The surface covered by the nanobody consisted of helical segments and the C-terminal loop of its target, an RNA polymerase sigma-70 region 4 domain-containing protein from Streptomyces carminius. All structures and outcomes described here were computed predictions, and none was measured in an assay.

The target sequence was: MPAAYAAFCAPRRDVYTRYVAVRLGCRQLGEELAQAALGDLAMVWSEALQSASPAALAWNLLRSRIAARSSCSRGKGLHRVLPADQADALTLRYRVGVPLGQAADLLGISDREMAALVRTALRGLTDPACIS

The starting nanobody, numbered sequentially along its chain, was: QVQLQESGGGLVQAGGSLRLSCAASGSNFIIDSAGWYRQAPGKEREFVAAIARDGITLYADSVKGRFTISRDNAKNTVYLQMNSLKPEDTAVYYCAVRDRRPSSSGYWGQGTQVTVSS

This is the structural model for those sequences.
């Protein structure tokens, strides 16, 4: 595999695993689906490099693997009540516990966009109207 | 009409503990999800902790491991247990709750002062 692909995957393998484990309530699925999503990325690596964001494309591949397993009822929490991008932002920041910059990098968005997304998600969860 | 009664604030030495309560009352009001926010003088209000309908809890980085949010559905009350308090935790703490009923919006408490002396 190209050195760039390996460098892209190395910092993501563990955090993808933790995200899936938290979301689905199962560490073994976390390992399985993270490896599968990065394997999917390997098959389209040239296309990913030509995309607006390889990180966002990789994240969508992970979401596709999770969606294929959605018959599992575990881990429905935030994704049941929030739009997917908002639920992902809260899950990464507060359940997995990664810093804001790392969460932004994983989703392929800027730190400013991630901060706004987190703020909007928290408002949707606890306060439908009030504070900016 | 919904009323939120916040209590449990006060003055405490660094390293001490406080337990905040937020009791919701009103016709047919049932807490769906809830959170605590805080505001120090001259600063923006910031997220502290939240508890979702399904019991999932979220914590700001600055309080994780020290604070615990919980709820008692029978009493329609949300709690924030604050341990190992630091002077940086000094703020007015606000409870925010969402109603489970359709078409209802969220509500804020009036705030309770927490002061942590060094």
């Amino acid at each position: 595999m190209p050195a760039a692909y390996a460098a892209f995957c190395a910092p993501r393998r563990d955090v993808y695993t933790r995200y899936v484990a938290v979301r689905l309530g199962c560490r073994q699925l976390g390992e399985e689906l993270a490896q599968a999503a990065l394997g999917d990325l390997a098959m389209v690596w040239s296309e990913a490099l030509q995309s607006a964001s390889p990180a966002a494309l990789a994240w969508n591949l992970l979401r596709s693997r999770i969606a294929a397993r959605s018959s599992c009822s575990r881990g429905k929490g935030l994704h049941r009540v929030l739009p997917a991008d908002q639920a992902d932002a809260l899950t990464l920041r507060y359940r997995v516990g990664v810093p804001l910059g790392q969460a932004a990098d994983l989703l392929g968005i800027s730190d400013r966009e991630m901060a706004a997304l987190v703020r909007t998600a928290l408002r949707g969860l606890t306060d439908p109207a009030c504070i900016s | 009409q919904v009323q939120l009664q916040e209590s449990g604030g006060g003055l405490v030495q660094a390293g001490g503990s406080l337990r905040l309560s937020c009791a919701a009352s009103g016709s047919n009001f049932i807490i769906d999800s809830a959170g605590w926010y805080r505001q120090a003088p001259g600063k923006e209000r910031e997220f502290v902790a939240a508890i979702a309908r399904d019991g999932i809890t979220l914590y700001a980085d600055s309080v994780k491991g020290r604070f615990t949010i919980s709820r008692d559905n029978a009493k329609n009350t949300v709690y924030l247990q604050m341990n190992s308090l630091k002077p940086e935790d000094t703020a007015v703490y606000y409870c925010a709750v969402r109603d489970r009923r359709p078409s209802s919006s969220g509500y804020w408490g009036q705030g309770t002062q927490v002061t942590v002396s060094s």

At the outset, binder F47, I56 and L58 lay against a patch formed by target Y94, R95 and L122, and binder D61 made a salt bridge with target R93. Binder S33, Y37, R98 and W108 hydrogen-bonded to the target stretch from G124 to D127. Each step was compared with its parent, the best design up to that point.

The first step combined G to D at position 35 with Y to V at position 59, and was predicted to weaken binding greatly. In the parent, these residues had only grazed target T126 and Y94, respectively. The variant could not be placed reliably on the target. A carboxylate may have been hard to accommodate in place of glycine, but neither mutation was tested alone.

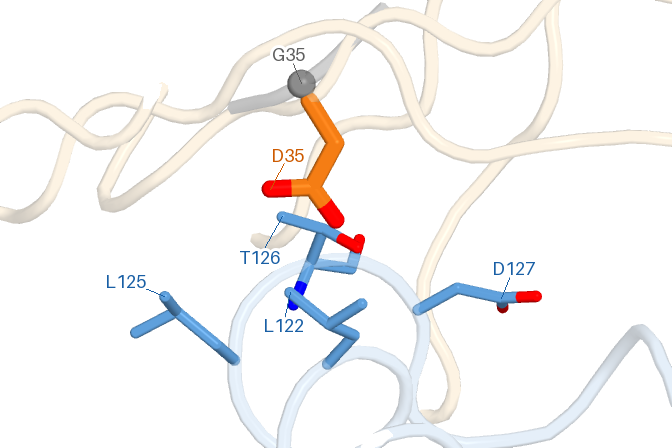
G to D at position 35, overlaid on the parent's pose, with the old side chain in gray, the new one in orange and target L122, L125, T126 and D127 in blue. These views use one predicted model apiece and draw its polar contacts as dashes; the discussion ignores those that don't recur across predictions.

With G to K at position 35 and L to E at position 58, computed binding went down sharply. Binder L58 had rested against target Y94 and R95, and the variant had no dependable pose. Charge or bulk at position 35 could have been responsible, as could the loss of a hydrophobic contact at position 58.

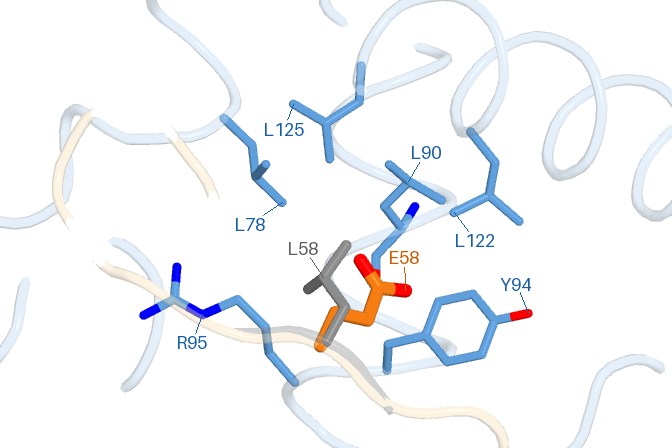
L to E at position 58, overlaid on the parent's pose, with target L78, L90, Y94 and R95.

S to R at position 33, in CDR1, was predicted to strengthen binding. The serine had hydrogen-bonded to the backbone of target L125. Arginine kept that bond, reached the backbone of G124 and lay against V81 and L125, although binder R98 lost its own bond to G124. The long side chain probably suited a site where hydrophobic residues adjoined exposed backbone. This variant became the parent.

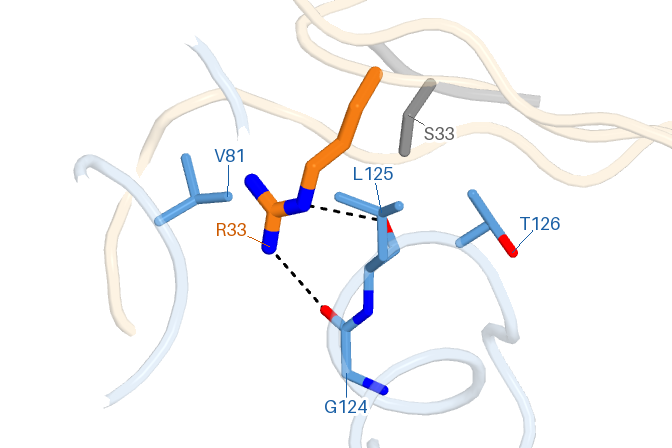
S to R at position 33, with target V81, G124, L125 and T126.

The next mutation, R to P at position 53 in CDR2, had a positive predicted effect. The arginine had placed its charge near target R80, whereas proline fitted against G77, R80 and V81. Binder D32 gained a salt bridge with R80, binder A52 met target L125, and binder R98 recovered its bond to G124. Relief of repulsion was a likely cause, perhaps helped by a stiffer loop. P53 was carried forward with R33.

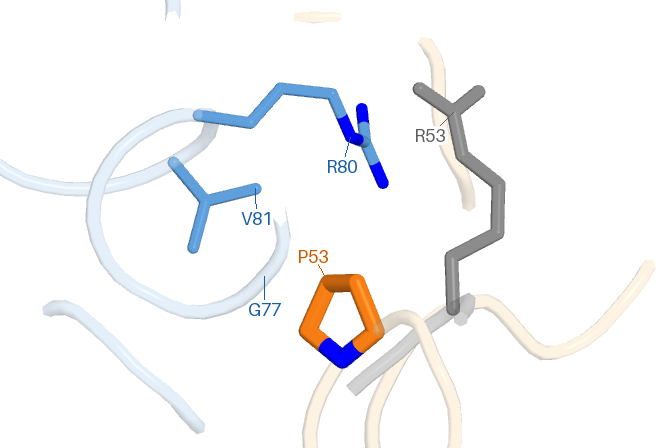
R to P at position 53, with target G77, R80 and V81.

S to F at position 105, in CDR3, was predicted to be neutral. Neither residue held a consistent contact with the target, so the ring apparently had nothing to cover. A hydrogen bond from binder Y37 to the backbone of target L122 disappeared without evident cost. The mutation was not kept.

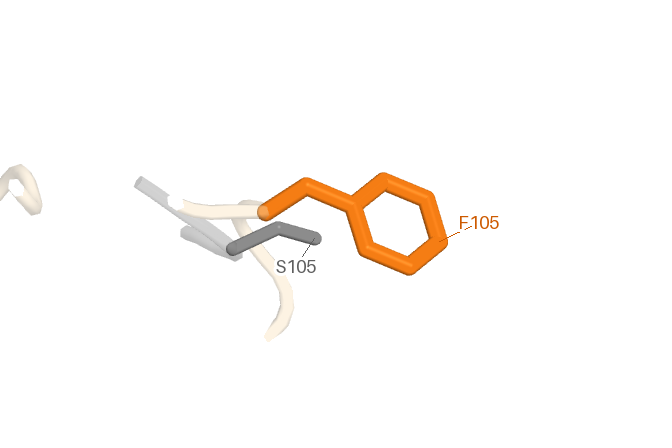
S to F at position 105, with no target residue near enough to be drawn.

Pairing R to N at position 100 with Y to I at position 107 left computed binding about the same. Binder R100 had touched target R80 despite their like charges, and asparagine made no lasting contact, so lost packing may have offset reduced repulsion. Position 107 only brushed target P128 with either side chain. Contacts shifted elsewhere, including loss of the bond between binder R98 and target G124, and the parent was retained.

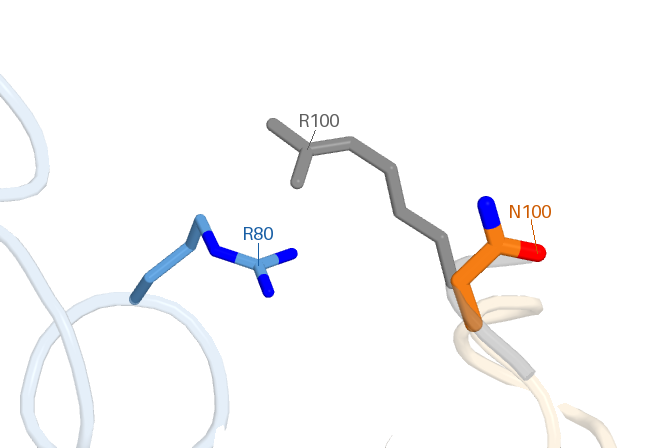
R to N at position 100, with target R80.

R to F at position 98, in CDR3, was predicted to be strongly deleterious. Arginine had hydrogen-bonded to the backbone of target G124 and leaned on T126. Phenylalanine lay along T126, D127 and P128, but its ring could not donate a hydrogen bond. Binder A52 also lost contact with target L125, and binder D54 lost its bond to G77. Aromatic packing appeared to be a poor substitute for a positively charged donor here.

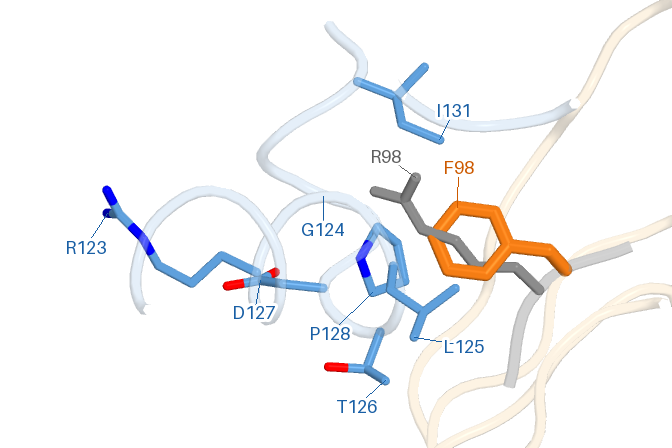
R to F at position 98, with target G124, T126, D127 and P128.

For D to F at position 54, in CDR2, the predicted effect was negative. Aspartate had hydrogen-bonded to the backbone of target G77, whereas phenylalanine settled against R80 and V81. Despite some new contacts elsewhere, binder D32 lost its salt bridge with R80 and binder R33 its contact with V81. The ring may thus have displaced interactions more useful than its own.

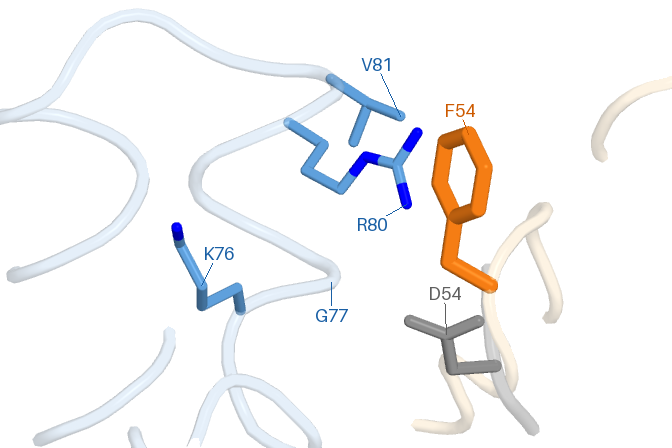
D to F at position 54, with target K76, G77, R80 and V81.

G to L at position 106 was predicted to weaken binding. This CDR3 glycine had scarcely reached target P128. Leucine pressed against target T126, while binder R98 lost its contact with that same residue, which suggested that the two side chains competed for space.

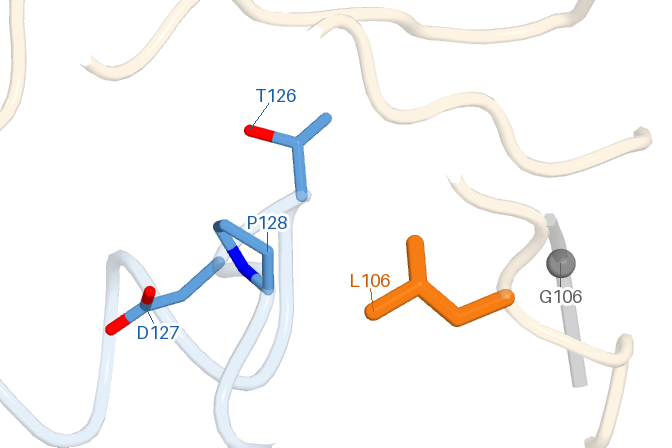
G to L at position 106, with target T126, D127 and P128.

After R to K at position 100, computed binding was essentially unchanged. Lysine preserved the positive charge but, unlike arginine, did not stay against target R80. Together with the earlier asparagine variant, this implied that the position contributed little on balance, and the parent stood.

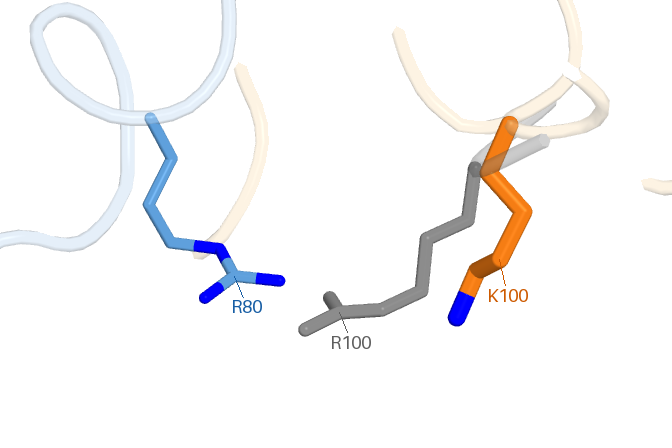
R to K at position 100, with target R80.

A to Y at position 52, in CDR2, was predicted to be deleterious. Alanine had touched target L125, and tyrosine extended to L78 and V81 as well. Further contacts appeared elsewhere, but binder R33 lost its hydrogen bond to the L125 backbone, binder Y37 its bond to T126, and binder P53 its contact with G77. The larger residue probably gained its packing by pushing neighbors out of favorable positions.

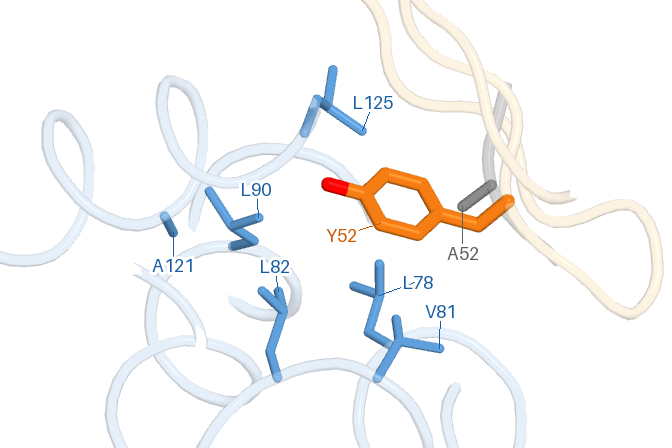
A to Y at position 52, with target L78, V81, L90 and L125.

The step joining R to Y at position 33 with A to Y at position 96 had a large negative predicted effect. Binder R33 had contacted target V81 and L125 and bonded to the L125 backbone, while binder A96 had sat against P128. No trustworthy pose emerged for the variant. Loss of the arginine and crowding at position 96 were both plausible causes and could not be separated.

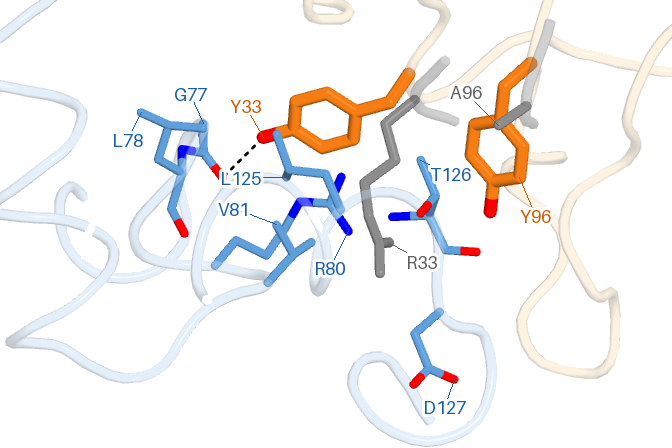
R to Y at position 33 and A to Y at position 96, with target V81, L125, T126 and D127.

With D to E at position 32 and Y to S at position 107, computed binding went up. Glutamate preserved the salt bridge to target R80, and serine, like tyrosine, only skimmed P128. The gains lay elsewhere, as binder D54, L58 and R98 came to rest against target G77, L78 and D127, respectively. The longer acid or the smaller CDR3 residue may have let the nanobody settle more closely, but neither could be credited alone. Both mutations entered the parent.

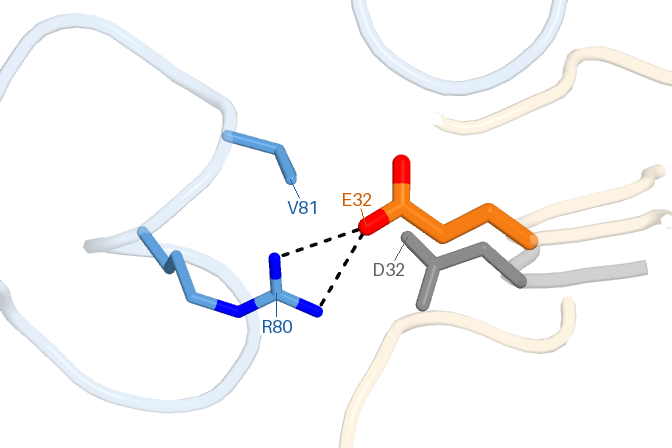
D to E at position 32, with target R80 and V81.

R to K at position 98 was predicted to be neutral. In this parent, arginine bonded to the backbone of target G124 and C130 and lay along T126, D127 and P128. Lysine kept those bonds and added one to the D127 backbone, while losing the P128 contact. Set beside the phenylalanine result, this suggested that the site favored a flexible, positively charged donor. Arginine was retained.

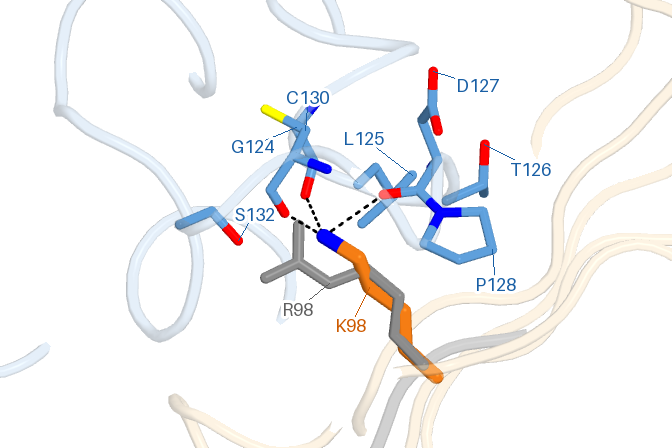
R to K at position 98, with target G124, T126, D127, P128 and C130.

L to W at position 58 was predicted to weaken binding severely. Leucine had nestled among target L78, L90, Y94 and R95, and the variant's placement was too uncertain for its contacts to be read. Because tryptophan is also hydrophobic, its size and shape were the likely problem.

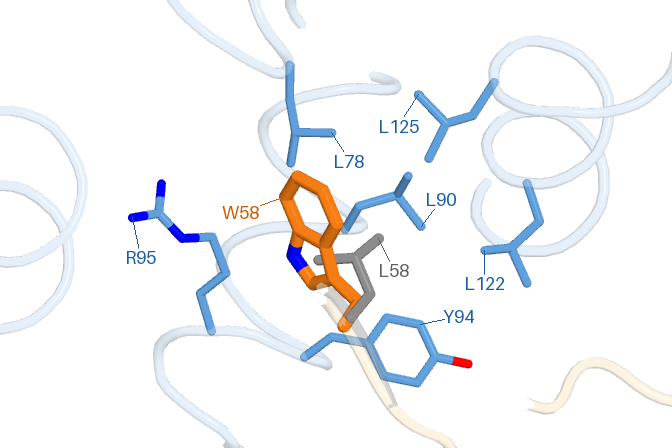
L to W at position 58, overlaid on the parent's pose, with target L78, L90, Y94 and R95.

S to G at position 104, in CDR3, made little difference to computed binding. Serine had rested on target A129, whereas glycine made only marginal contact with A129 and C130. This contact seemed dispensable, and the mutation was not adopted.

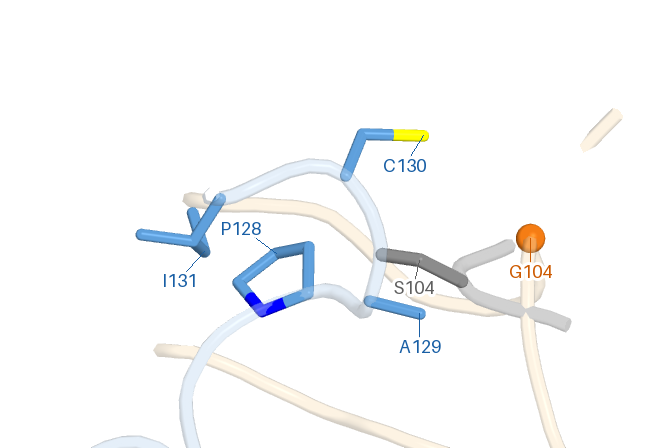
S to G at position 104, with target P128, A129, C130 and I131.

Following D to S at position 54, computed binding went down. Aspartate had both touched target G77 and hydrogen-bonded to its backbone, while serine hardly reached it. The shorter side chain presumably could not span the gap, and losing a negative charge near target K76 and R80 may have added to the cost.

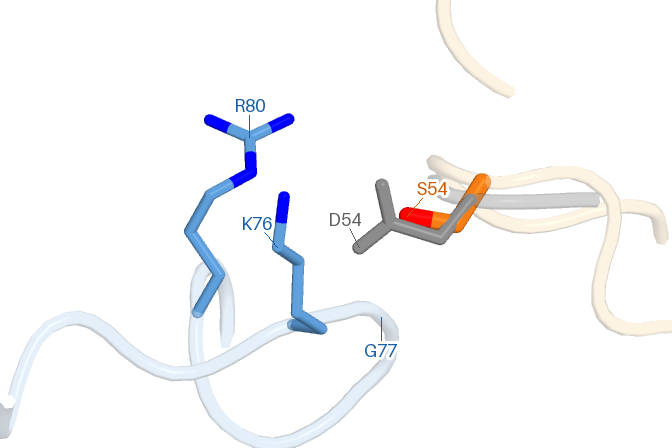
D to S at position 54, with target K76, G77 and R80.

For D to E at position 54, the predicted effect was neutral. Glutamate maintained the bond to the target G77 backbone, although it no longer packed against that residue and binder L58 lost contact with target L78. Both acids made this bond, unlike serine and phenylalanine, which supported a preference for a carboxylate. Aspartate stayed in place.

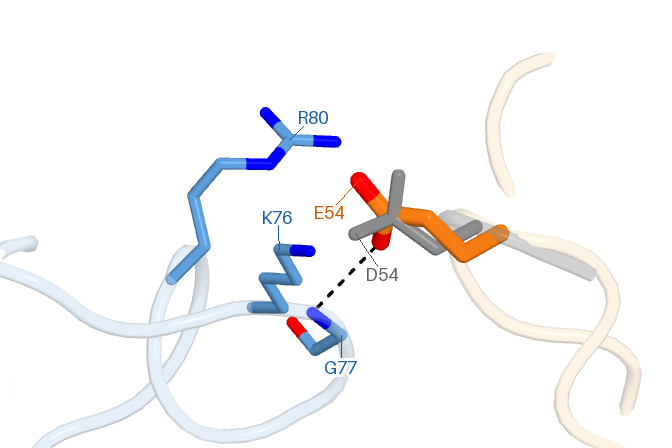
D to E at position 54, with target K76, G77 and R80.

The best design overall carried D to E at position 32, S to R at position 33, R to P at position 53 and Y to S at position 107. It was predicted to bind far more strongly than the starting nanobody, and its interface was modelled with confidence.

Its sequence was: QVQLQESGGGLVQAGGSLRLSCAASGSNFIIERAGWYRQAPGKEREFVAAIAPDGITLYADSVKGRFTISRDNAKNTVYLQMNSLKPEDTAVYYCAVRDRRPSSSGSWGQGTQVTVSS

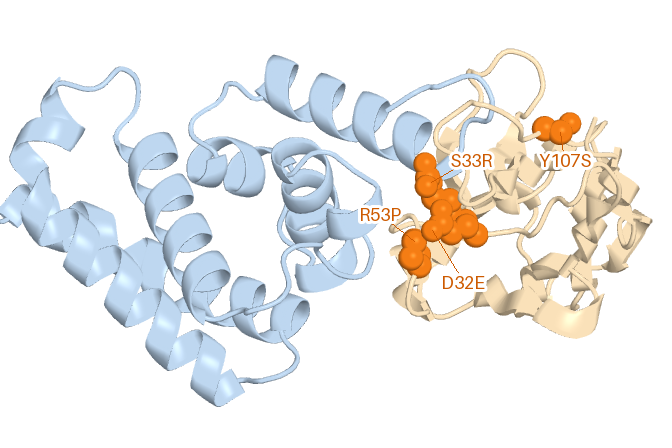
The whole final complex, with the target in pale blue, the binder in pale orange and the side chains that differ from the start as orange spheres.

Taken together, the predictions favored long, positively charged donors facing the target backbone from G124 to C130: arginine at binder position 33, and arginine or lysine at 98. Near target G77 and R80, they favored acids at positions 32 and 54 and proline over arginine at 53. Leucine at 58 suited the patch around target L78, L90 and Y94, and a small residue at 52 suited L125. Framework Y37, F47, D61 and W108 supplied aromatic packing, hydrogen bonds and a salt bridge in both the starting and final designs, although their importance was never tested by mutation.

The predictions disfavored bulky replacements at binder positions 52, 58 and 106, phenylalanine at 98 and removal of the acid at 54. Charged residues at 35 and tyrosine at 96 were also suspect, though they appeared only alongside other mutations. Positions 100, 104 and 105 tolerated the changes tried. Across this surface, extra packing was not predicted to help when it displaced the polar contacts already in place.